Side-chain choices in a minibinder against a cAMP-binding protein

How should a small helical protein cover a surface where oily side chains lie beside charged ones? Burying hydrocarbon is generally favorable, but a charged or polar group that gives up its water needs a new partner. The site considered here poses this problem, with helices rich in nonpolar residues next to strands that carry acidic ones.

The target is a protein from Rhodospirillales, annotated as cAMP-binding protein-catabolite gene activator and regulatory subunit of cAMP-dependent protein kinase. However plausible, the structures and binding effects described here are computed, not measured.

Target sequence: MNEISAPLAPLPKVGEPKMEKLAVAAGAVLFRQGEPGDAAYILEKGKVMIYQQVESQRVELDTIRPGEIFGEMAVIDSSERMATAIAATDCSVTRVPQAIFNRKLEATDKFVRALVNMFIKNIRTSHRIFVRRPRSFRDNIKLIRHFAFNIHRYANLMDDRPLANDIQAALDKVEKAVAELAEIGNRAKDKRHDHIVEEGDAHNVGLKTVMGTDGHRKL

Starting minibinder, 67 residues in three helices: MTKLERTIQQLAEALSRFQRRLADGGADYDELARMHRKVLRLNRKLFRVVFPAAGDEELREIWRPFE

Predicted structure:
């Protein structure tokens, strides 16, 4: 095998990457979860909301303020976008292409660069665990049923059939109680607004009226 | 202690606390959400220290040659 780290050929001057200022209309998506990270952004004016779709639920993660950089994690570790970024208001952003961002990062001490990558990895791992925790009354009902189902499977595999039958009878009582809890909970509709989104709300990402779903333009 | 070292320490501590509370089955979701946001914000702060202050007028001058 030949070298894959051979020196890069000289690049032509034309087409060098450059930062670009963009106006982004409220409701426009700057990048979507799962897309390749080709740029980071600096928020100049406005407000950007960061969220992740987990199954049928939207989990709001953070709000980006003016002066902050965002979208940097996918650019640094060359991974997919962890979350979706959407303009909560009319925004002004500076787009920083990956090549420019990486050039600046390469000028940084190697030890610091390694620490940044380590933190990004740990944050991504902890993030995945966090977004899947049960949040709502309904989530906890599902969890109870999940464990009851596991005990049901255990009983089905037992050789001691009288004991297995006793377990099944107890599980029937558990399901009856859980069904009553679920019905009561459905009427209460008490949800944690920041972290709980109804099934199907993915199409309703906080937008009331959307003109120009691709609202980016050069400033 | 330098600003960089201080920021690294702050992020490491916040991440460690978040990971411990995340492993705790009884932790309140709103508490975890606040800790999660703190970790994310400290990570962005670390970036500002590594890249001189995003959004700072001085930082914008550093980035200007790439426009």
């Amino acid at each position: 095998m030949n070298e894959i780290s051979a020196p890069l050929a000289p690049l032509p001057k034309v087409g060098e990457p450059k930062m670009e200022k963009l106006a982004v209309a409220a409701g426009a998506v700057l990048f979507r979860q799962g897309e390749p990270g080709d740029a980071a952004y600096i928020l100049e004016k406005g407000k950007v909301m960061i969220y992740q779709q987990v199954e049928s639920q939207r989990v709001e993660l953070d709000t980006i303020r003016p002066g902050e950089i965002f979208g940097e994690m996918a650019v640094i570790d060359s991974s997919e976008r962890m979350a979706t970024a959407i303009a909560a208001t009319d925004c002004s952003v500076t787009r920083v292409p990956q090549a420019i961002f990486n050039r600046k990062l390469e000028a940084t001490d190697k030890f610091v660069r390694a620490l940044v990558n380590m933190f990004i990895k740990n944050i991504r791992t902890s993030h995945r665990i966090f977004v899947r925790r049960p949040r709502s009354f309904r989530d906890n009902i599902k969890l109870i049923r999940h464990f009851a189902f596991n005990i049901h499977r255990y009983a089905n595999l037992m050789d001691d059939r009288p004991l297995a039958n006793d377990i099944q009878a107890a599980l029937d009582k558990v399901e009856k109680a859980v069904a009553e809890l679920a019905e009561i909970g459905n009427r209460a509709k008490d949800k944690r607004h920041d972290h709980i989104v109804e099934e199907g709300d993915a199409h309703n990402v906080g937008l009331k009226t959307v003109m120009g779903t691709d609202g980016h333009r050069k400033l | 202690m330098t600003k960089l070292e201080r920021t690294i320490q702050q992020l490491a501590e916040a991440l460690s606390r978040f990971q411990r509370r995340l492993a705790d089955g009884g932790a309140d979701y709103d508490e975890l959400a606040r800790m999660h946001r703190k970790v994310l914000r400290l990570n962005r702060k670390l970036f500002r220290v590594v890249f001189p202050a995003a959004g700072d007028e001085e930082l914008r001058e550093i980035w200007r040659p790439f426009e």

Each design makes one or more swaps in the template, meaning the best binder so far, and is compared with it.

1. In our computational screen, asparagine in place of Arg60 is predicted to leave binding about the same. On the binder's third helix, arginine forms a salt bridge with target Glu44 and a hydrogen bond to Thr94, while asparagine finds no lasting partner. Those links seem dispensable, and the template stays.

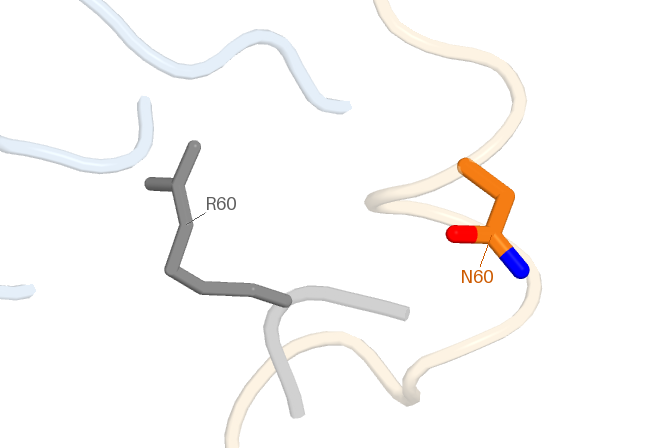
Asparagine (orange) in place of Arg60 (gray), with the old binder laid onto the new pose and no target residue (blue in other close-ups) near enough to draw. Here and below, any dashes link polar atoms that lie close in one sampled model; only those that persist from model to model count as bonds in the text.

2. Valine in place of Arg44 appears to improve predicted binding. On the second helix, arginine pairs with the target's Asp62 and Glu68 and touches Ile64, whereas valine simply rests against Glu68. Nearby, binder Leu40 and Arg41 settle against target Leu61 and Asp62, which may repay the lost salt bridges. This design becomes the template.

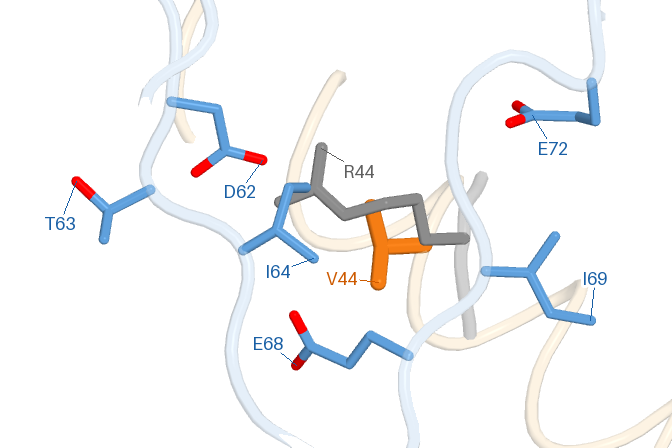
Valine in place of Arg44, near target Asp62, Ile64 and Glu68.

3. Basically, isoleucine in place of both Leu11 and Leu22, with histidine in place of Phe47, pushes predicted binding sharply downward. In the template, the first-helix leucines meet target residues including Phe119 and Phe130, and Phe47, on the second helix, lies against target Glu72, Ile76, Phe101 and Val116. The variant cannot be placed reliably, so its contacts are unknown. Polar histidine may suit that largely oily patch poorly, but no swap can be singled out, and none is kept.

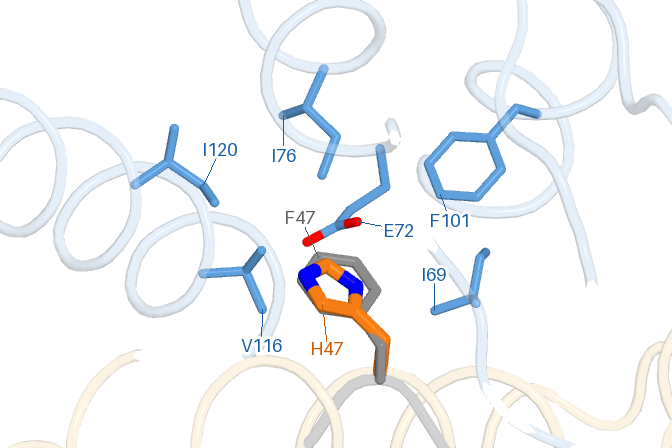
Histidine in place of Phe47, with target Ile76, Phe101 and Val116.

4. In the variant with serine in place of Leu15, aspartate in place of Phe66 and glutamine in place of Glu67, the modelled interaction is greatly weakened. Leu15, on the first helix, touches target Asn122. At the binder's far end, Phe66 meets target Arg103, Lys104 and Ala107, and Glu67 meets target Met19 and Ile100. None of the replacements holds a contact, and the binder shifts. The losses cannot be separated, and the template stands.

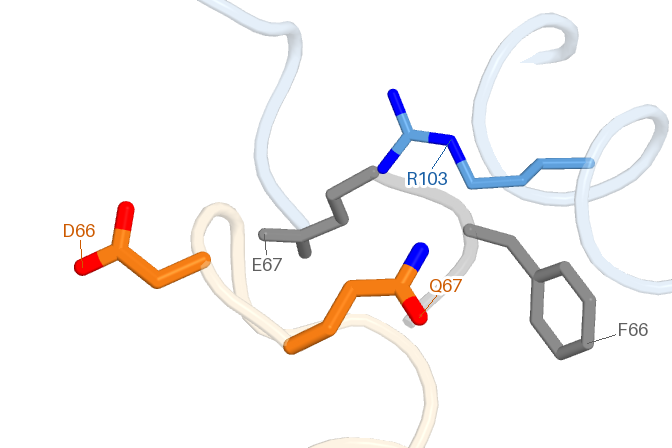
Aspartate in place of Phe66 and glutamine in place of Glu67, near target Arg103, with the old binder laid onto the new pose.

5. Applied to the template, isoleucine in place of His36 strongly disfavors binding in the model. Both side chains reach from the second helix to target His127 and Phe130, but isoleucine cannot keep the hydrogen bond to His127, and the binder moves. A polar ring may help fix its position. Histidine stays.

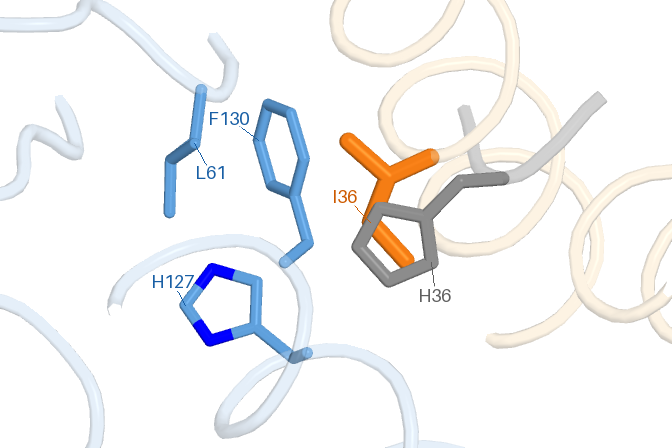
Isoleucine in place of His36, beside target Leu61, His127 and Phe130.

6. Consider leucine in place of Val44. Relative to the template, predicted affinity is lowered. The longer side chain touches target Asp62 instead of Glu68, and binder Arg41 loses contacts with target Asp62, Thr63 and Glu68. Leucine may be crowding its neighbor, and the swap is dropped.

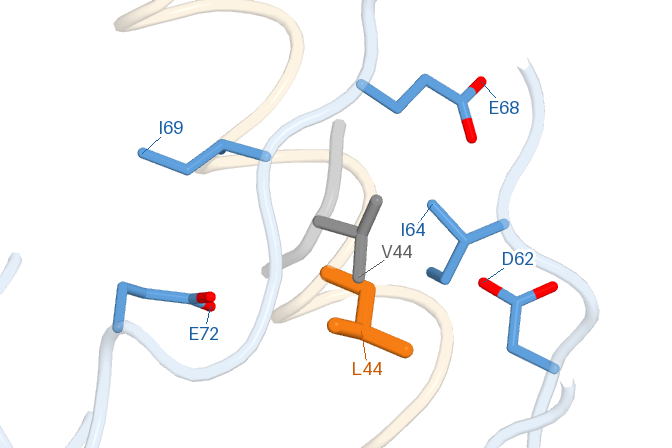
Leucine in place of Val44, near target Asp62 and Glu68.

7. In our screen, proline in place of Leu32 is predicted to weaken binding greatly. Leucine lies against target Phe130 and Arg133, while proline keeps only Phe130. Binder Leu22 and Asp24 also lose their backbone hydrogen bonds to target Arg133, although binder Gly26 gains one. Lacking an amide hydrogen, proline may distort the early second helix and the preceding loop. Leucine stays.

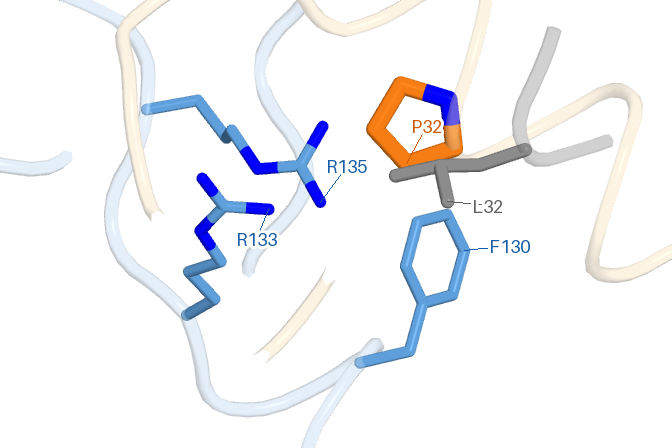
Proline in place of Leu32, near target Phe130, Arg133 and Arg135.

8. Alanine in place of Arg41 appears to impair computed binding severely. Although close to the target's positive Arg65, this second-helix arginine forms salt bridges with target Asp62 and Glu68 and a hydrogen bond to the backbone of Thr63. Alanine, short and uncharged, holds none of them, which probably explains the loss. The template is unchanged.

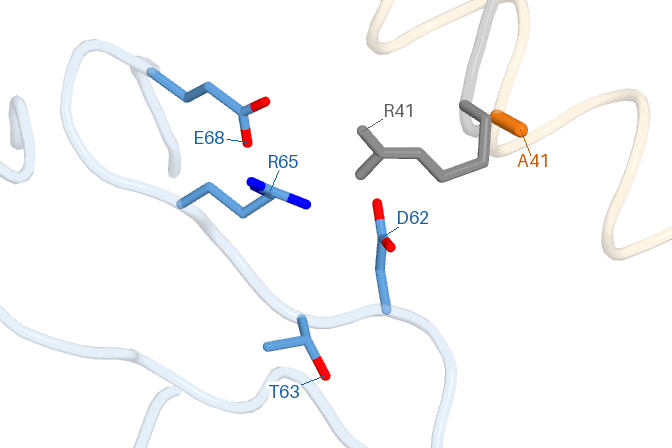
Alanine in place of Arg41, with target Asp62, Thr63, Arg65 and Glu68.

9. Basically, lysine in place of Arg41 pushes predicted binding far downward. Lysine stays near the like charge of target Arg65 but reproduces neither the salt bridges nor the backbone hydrogen bond. Positive charge alone seems insufficient, perhaps because arginine's broad guanidinium group can engage several partners at once. Arginine stays.

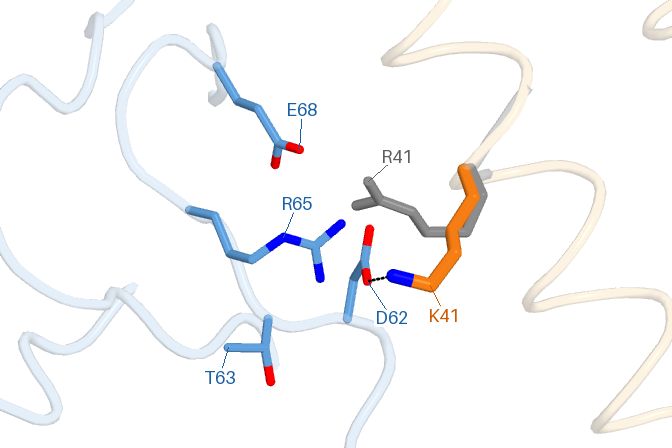
Lysine in place of Arg41, with target Asp62, Thr63, Arg65 and Glu68.

10. In the variant with tyrosine in place of His36, the modelled interaction is strengthened. Tyrosine preserves the hydrogen bond to target His127 and the contact with Phe130, and it also reaches Leu61. Read alongside the isoleucine result, this suggests that the position suits an aromatic ring able to hydrogen bond. This design becomes the template.

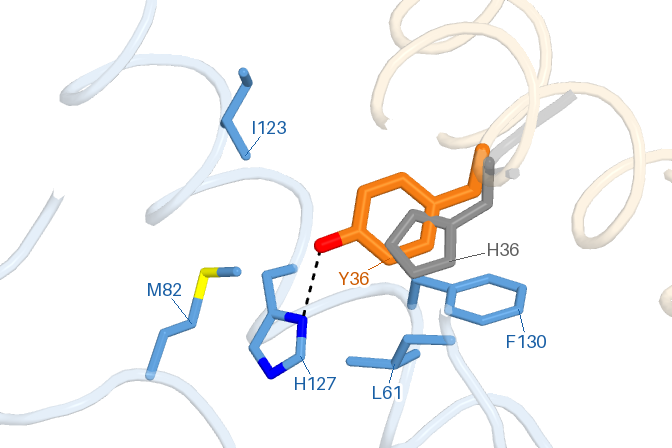
Tyrosine in place of His36, among target Leu61, His127 and Phe130.

11. Applied together, leucine in place of Ala12, valine in place of Leu46 and glutamine in place of Phe51 are predicted to disfavor binding. Position 12 keeps its contact with target Phe119. On the second helix, position 46 leaves that ring and only grazes target Val116. Phe51 lies against target Ile69, Phe101, Lys104 and Leu105, whereas glutamine merely brushes Lys104, and the binder shifts. Lost nonpolar contact is a plausible cause, though each swap's share is unknown. None is kept.

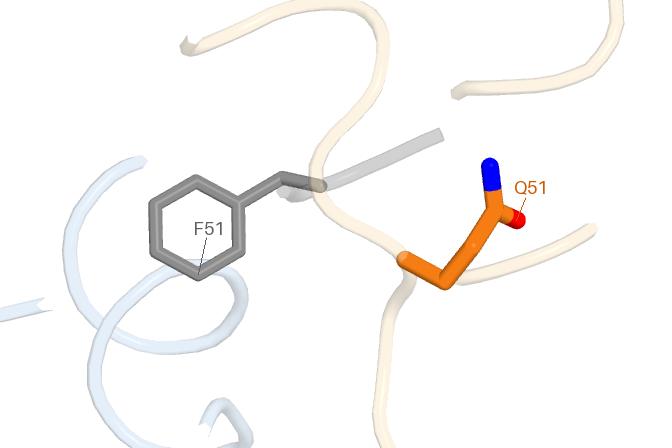
Glutamine in place of Phe51, with the old binder laid onto the new pose and no target residue near enough to draw.

12. Consider tryptophan in place of Tyr29. Expected affinity is neither clearly raised nor lowered. Early in the second helix, either ring meets target Phe130, Arg133 and Arg135. Tryptophan adds target His195, while binder Arg48 loses a hydrogen bond to the backbone of target Gly67. The larger ring seems to offer no net benefit, so tyrosine stays.

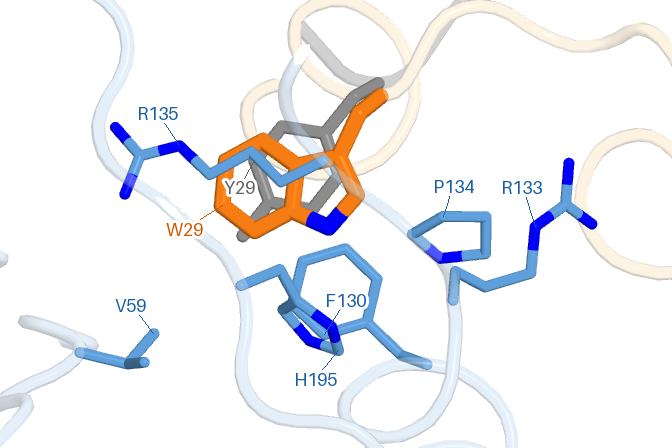
Tryptophan in place of Tyr29, near target Phe130, Arg133, Arg135 and His195.

13. In our screen, isoleucine in place of Leu22, now alone, is predicted to weaken binding. Leucine contacts target Ser126, Ile129 and Phe130 and makes a backbone hydrogen bond to Arg133, but isoleucine retains only Ile129. The two are isomers, so branching next to the backbone is the likely difficulty. The swap is dropped.

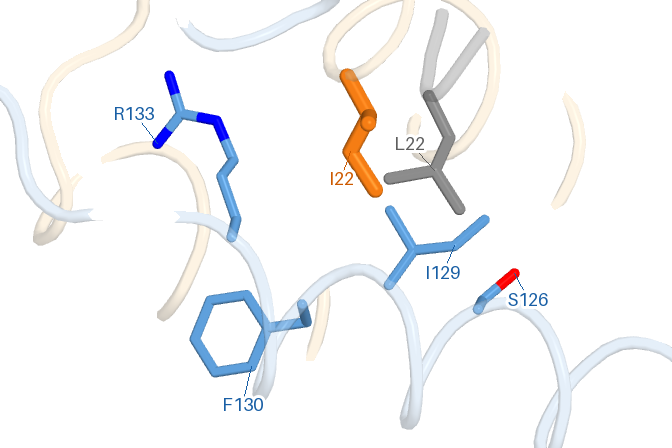
Isoleucine in place of Leu22, beside target Ser126, Ile129, Phe130 and Arg133.

14. Combining methionine in place of Leu11, arginine in place of Val44 and isoleucine in place of Phe47 appears to improve predicted binding. Methionine keeps target Phe119 and adds Ile123. Arg44 regains its salt bridges with target Asp62 and Glu68, as binder Arg41 lets go of target Thr63 and Glu68. Isoleucine keeps target Phe101 and Val116, trading Glu72 and Ile76 for Ile69. No swap can take sole credit, and since valine outranks arginine in design 2, the preference at position 44 may depend on its surroundings. All three enter the template.

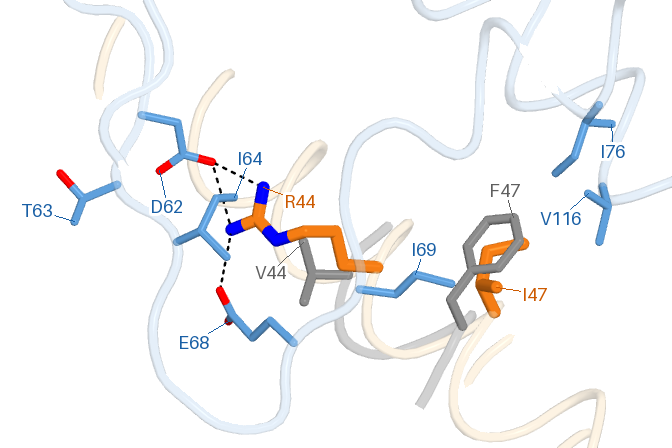
Isoleucine in place of Phe47 and arginine in place of Val44, with target Asp62, Glu68, Ile69 and Val116.

15. Basically, methionine in place of Leu22 leaves predicted binding about where it is. It covers target Ser126, Ile129 and Phe130 as leucine does, although binder positions 22 and 24 lose their backbone hydrogen bonds to target Arg133. Given the isoleucine result, side-chain fit may matter more here than those bonds. Leucine stays.

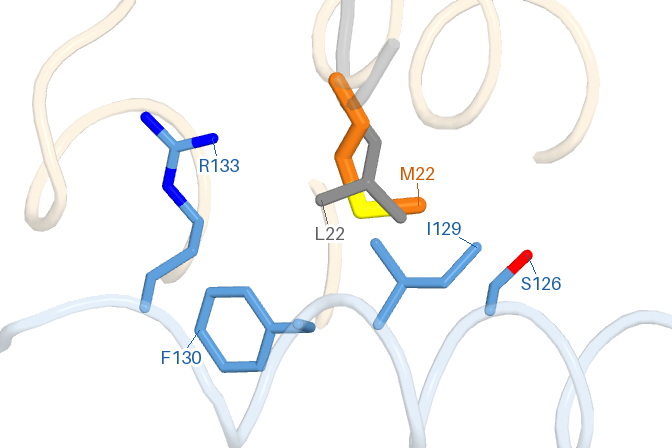
Methionine in place of Leu22, beside target Ser126, Ile129, Phe130 and Arg133.

16. In the variant with isoleucine in place of Arg44, the computed interaction is weakened. Isoleucine touches target Glu68 but cannot form arginine's salt bridges, and binder Ile47 loses contact with target Phe101 and Val116. Valine gives up the same bridges in design 2 yet fares well, so the disturbance at position 47 may be part of the cost. Arginine stays.

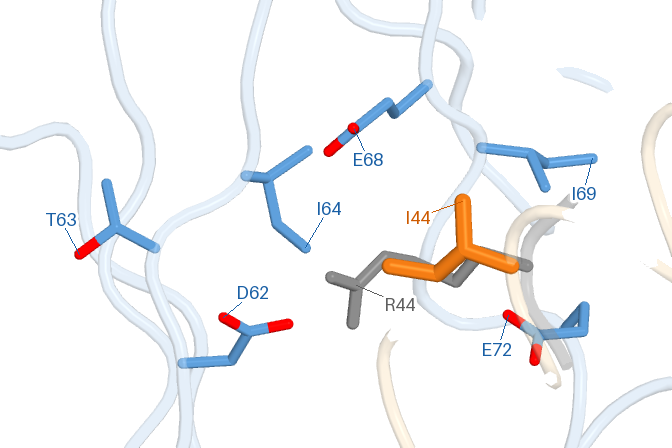
Isoleucine in place of Arg44, near target Asp62, Ile64 and Glu68.

17. Applied to the template, glutamine in place of Ile47, alanine in place of Asp56 and valine in place of Phe66 disfavor binding in the model. Position 47 exchanges the target's nonpolar Ile69, Phe101 and Val116 for Glu72. Position 56, in a loop, loses its salt bridge with target Lys104, and position 66 no longer reaches target Glu44, Pro66 and Gly67, its partners in this template. Any of these losses could contribute, and no swap is kept.

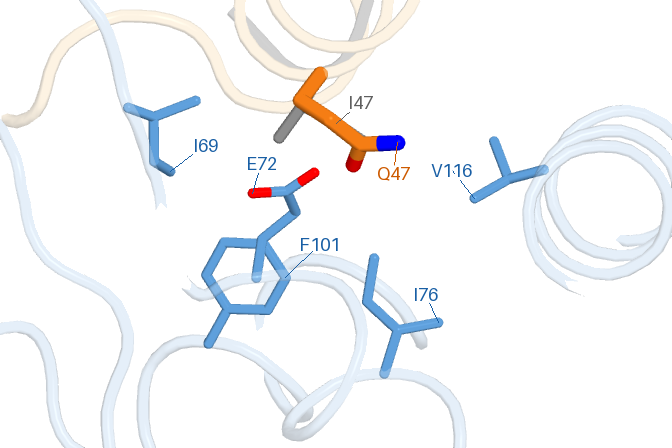
Glutamine in place of Ile47, with target Ile69, Glu72, Phe101 and Val116.

The best overall is design 14, which has a confidently modelled interface and is predicted to bind far better than the start. It carries methionine in place of Leu11, tyrosine in place of His36 and isoleucine in place of Phe47.

Final sequence: MTKLERTIQQMAEALSRFQRRLADGGADYDELARMYRKVLRLNRKLIRVVFPAAGDEELREIWRPFE

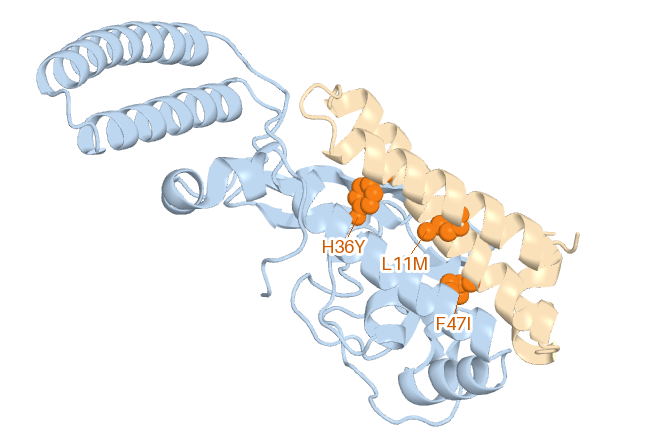
The final complex, with the target pale blue, the binder pale orange and the side chains that differ from the start as orange spheres.

For this target, the predictions favor nonpolar side chains along its helices. Binder Met11 and Leu46 cover target Phe119, and binder Ile47 and Phe51 cover the patch around target Phe101, although these positions are tested only in combinations. Single swaps favor leucine or methionine at binder position 22, and tyrosine at 36, where it can hydrogen bond to target His127. Position 29 accepts tyrosine or tryptophan, and position 60 can do without its arginine.

Beside the target's Asp62 and Glu68, the predictions favor a well-placed binder arginine. Arg41 fills that role when position 44 is valine, and Arg44 fills it in the final design. They disfavor alanine or lysine at 41 while it holds those salt bridges, leucine or isoleucine at 44 in the templates tried, isoleucine at 22 or 36, and proline at 32. With less certainty, they also argue against polar side chains at 15, 47 and 51.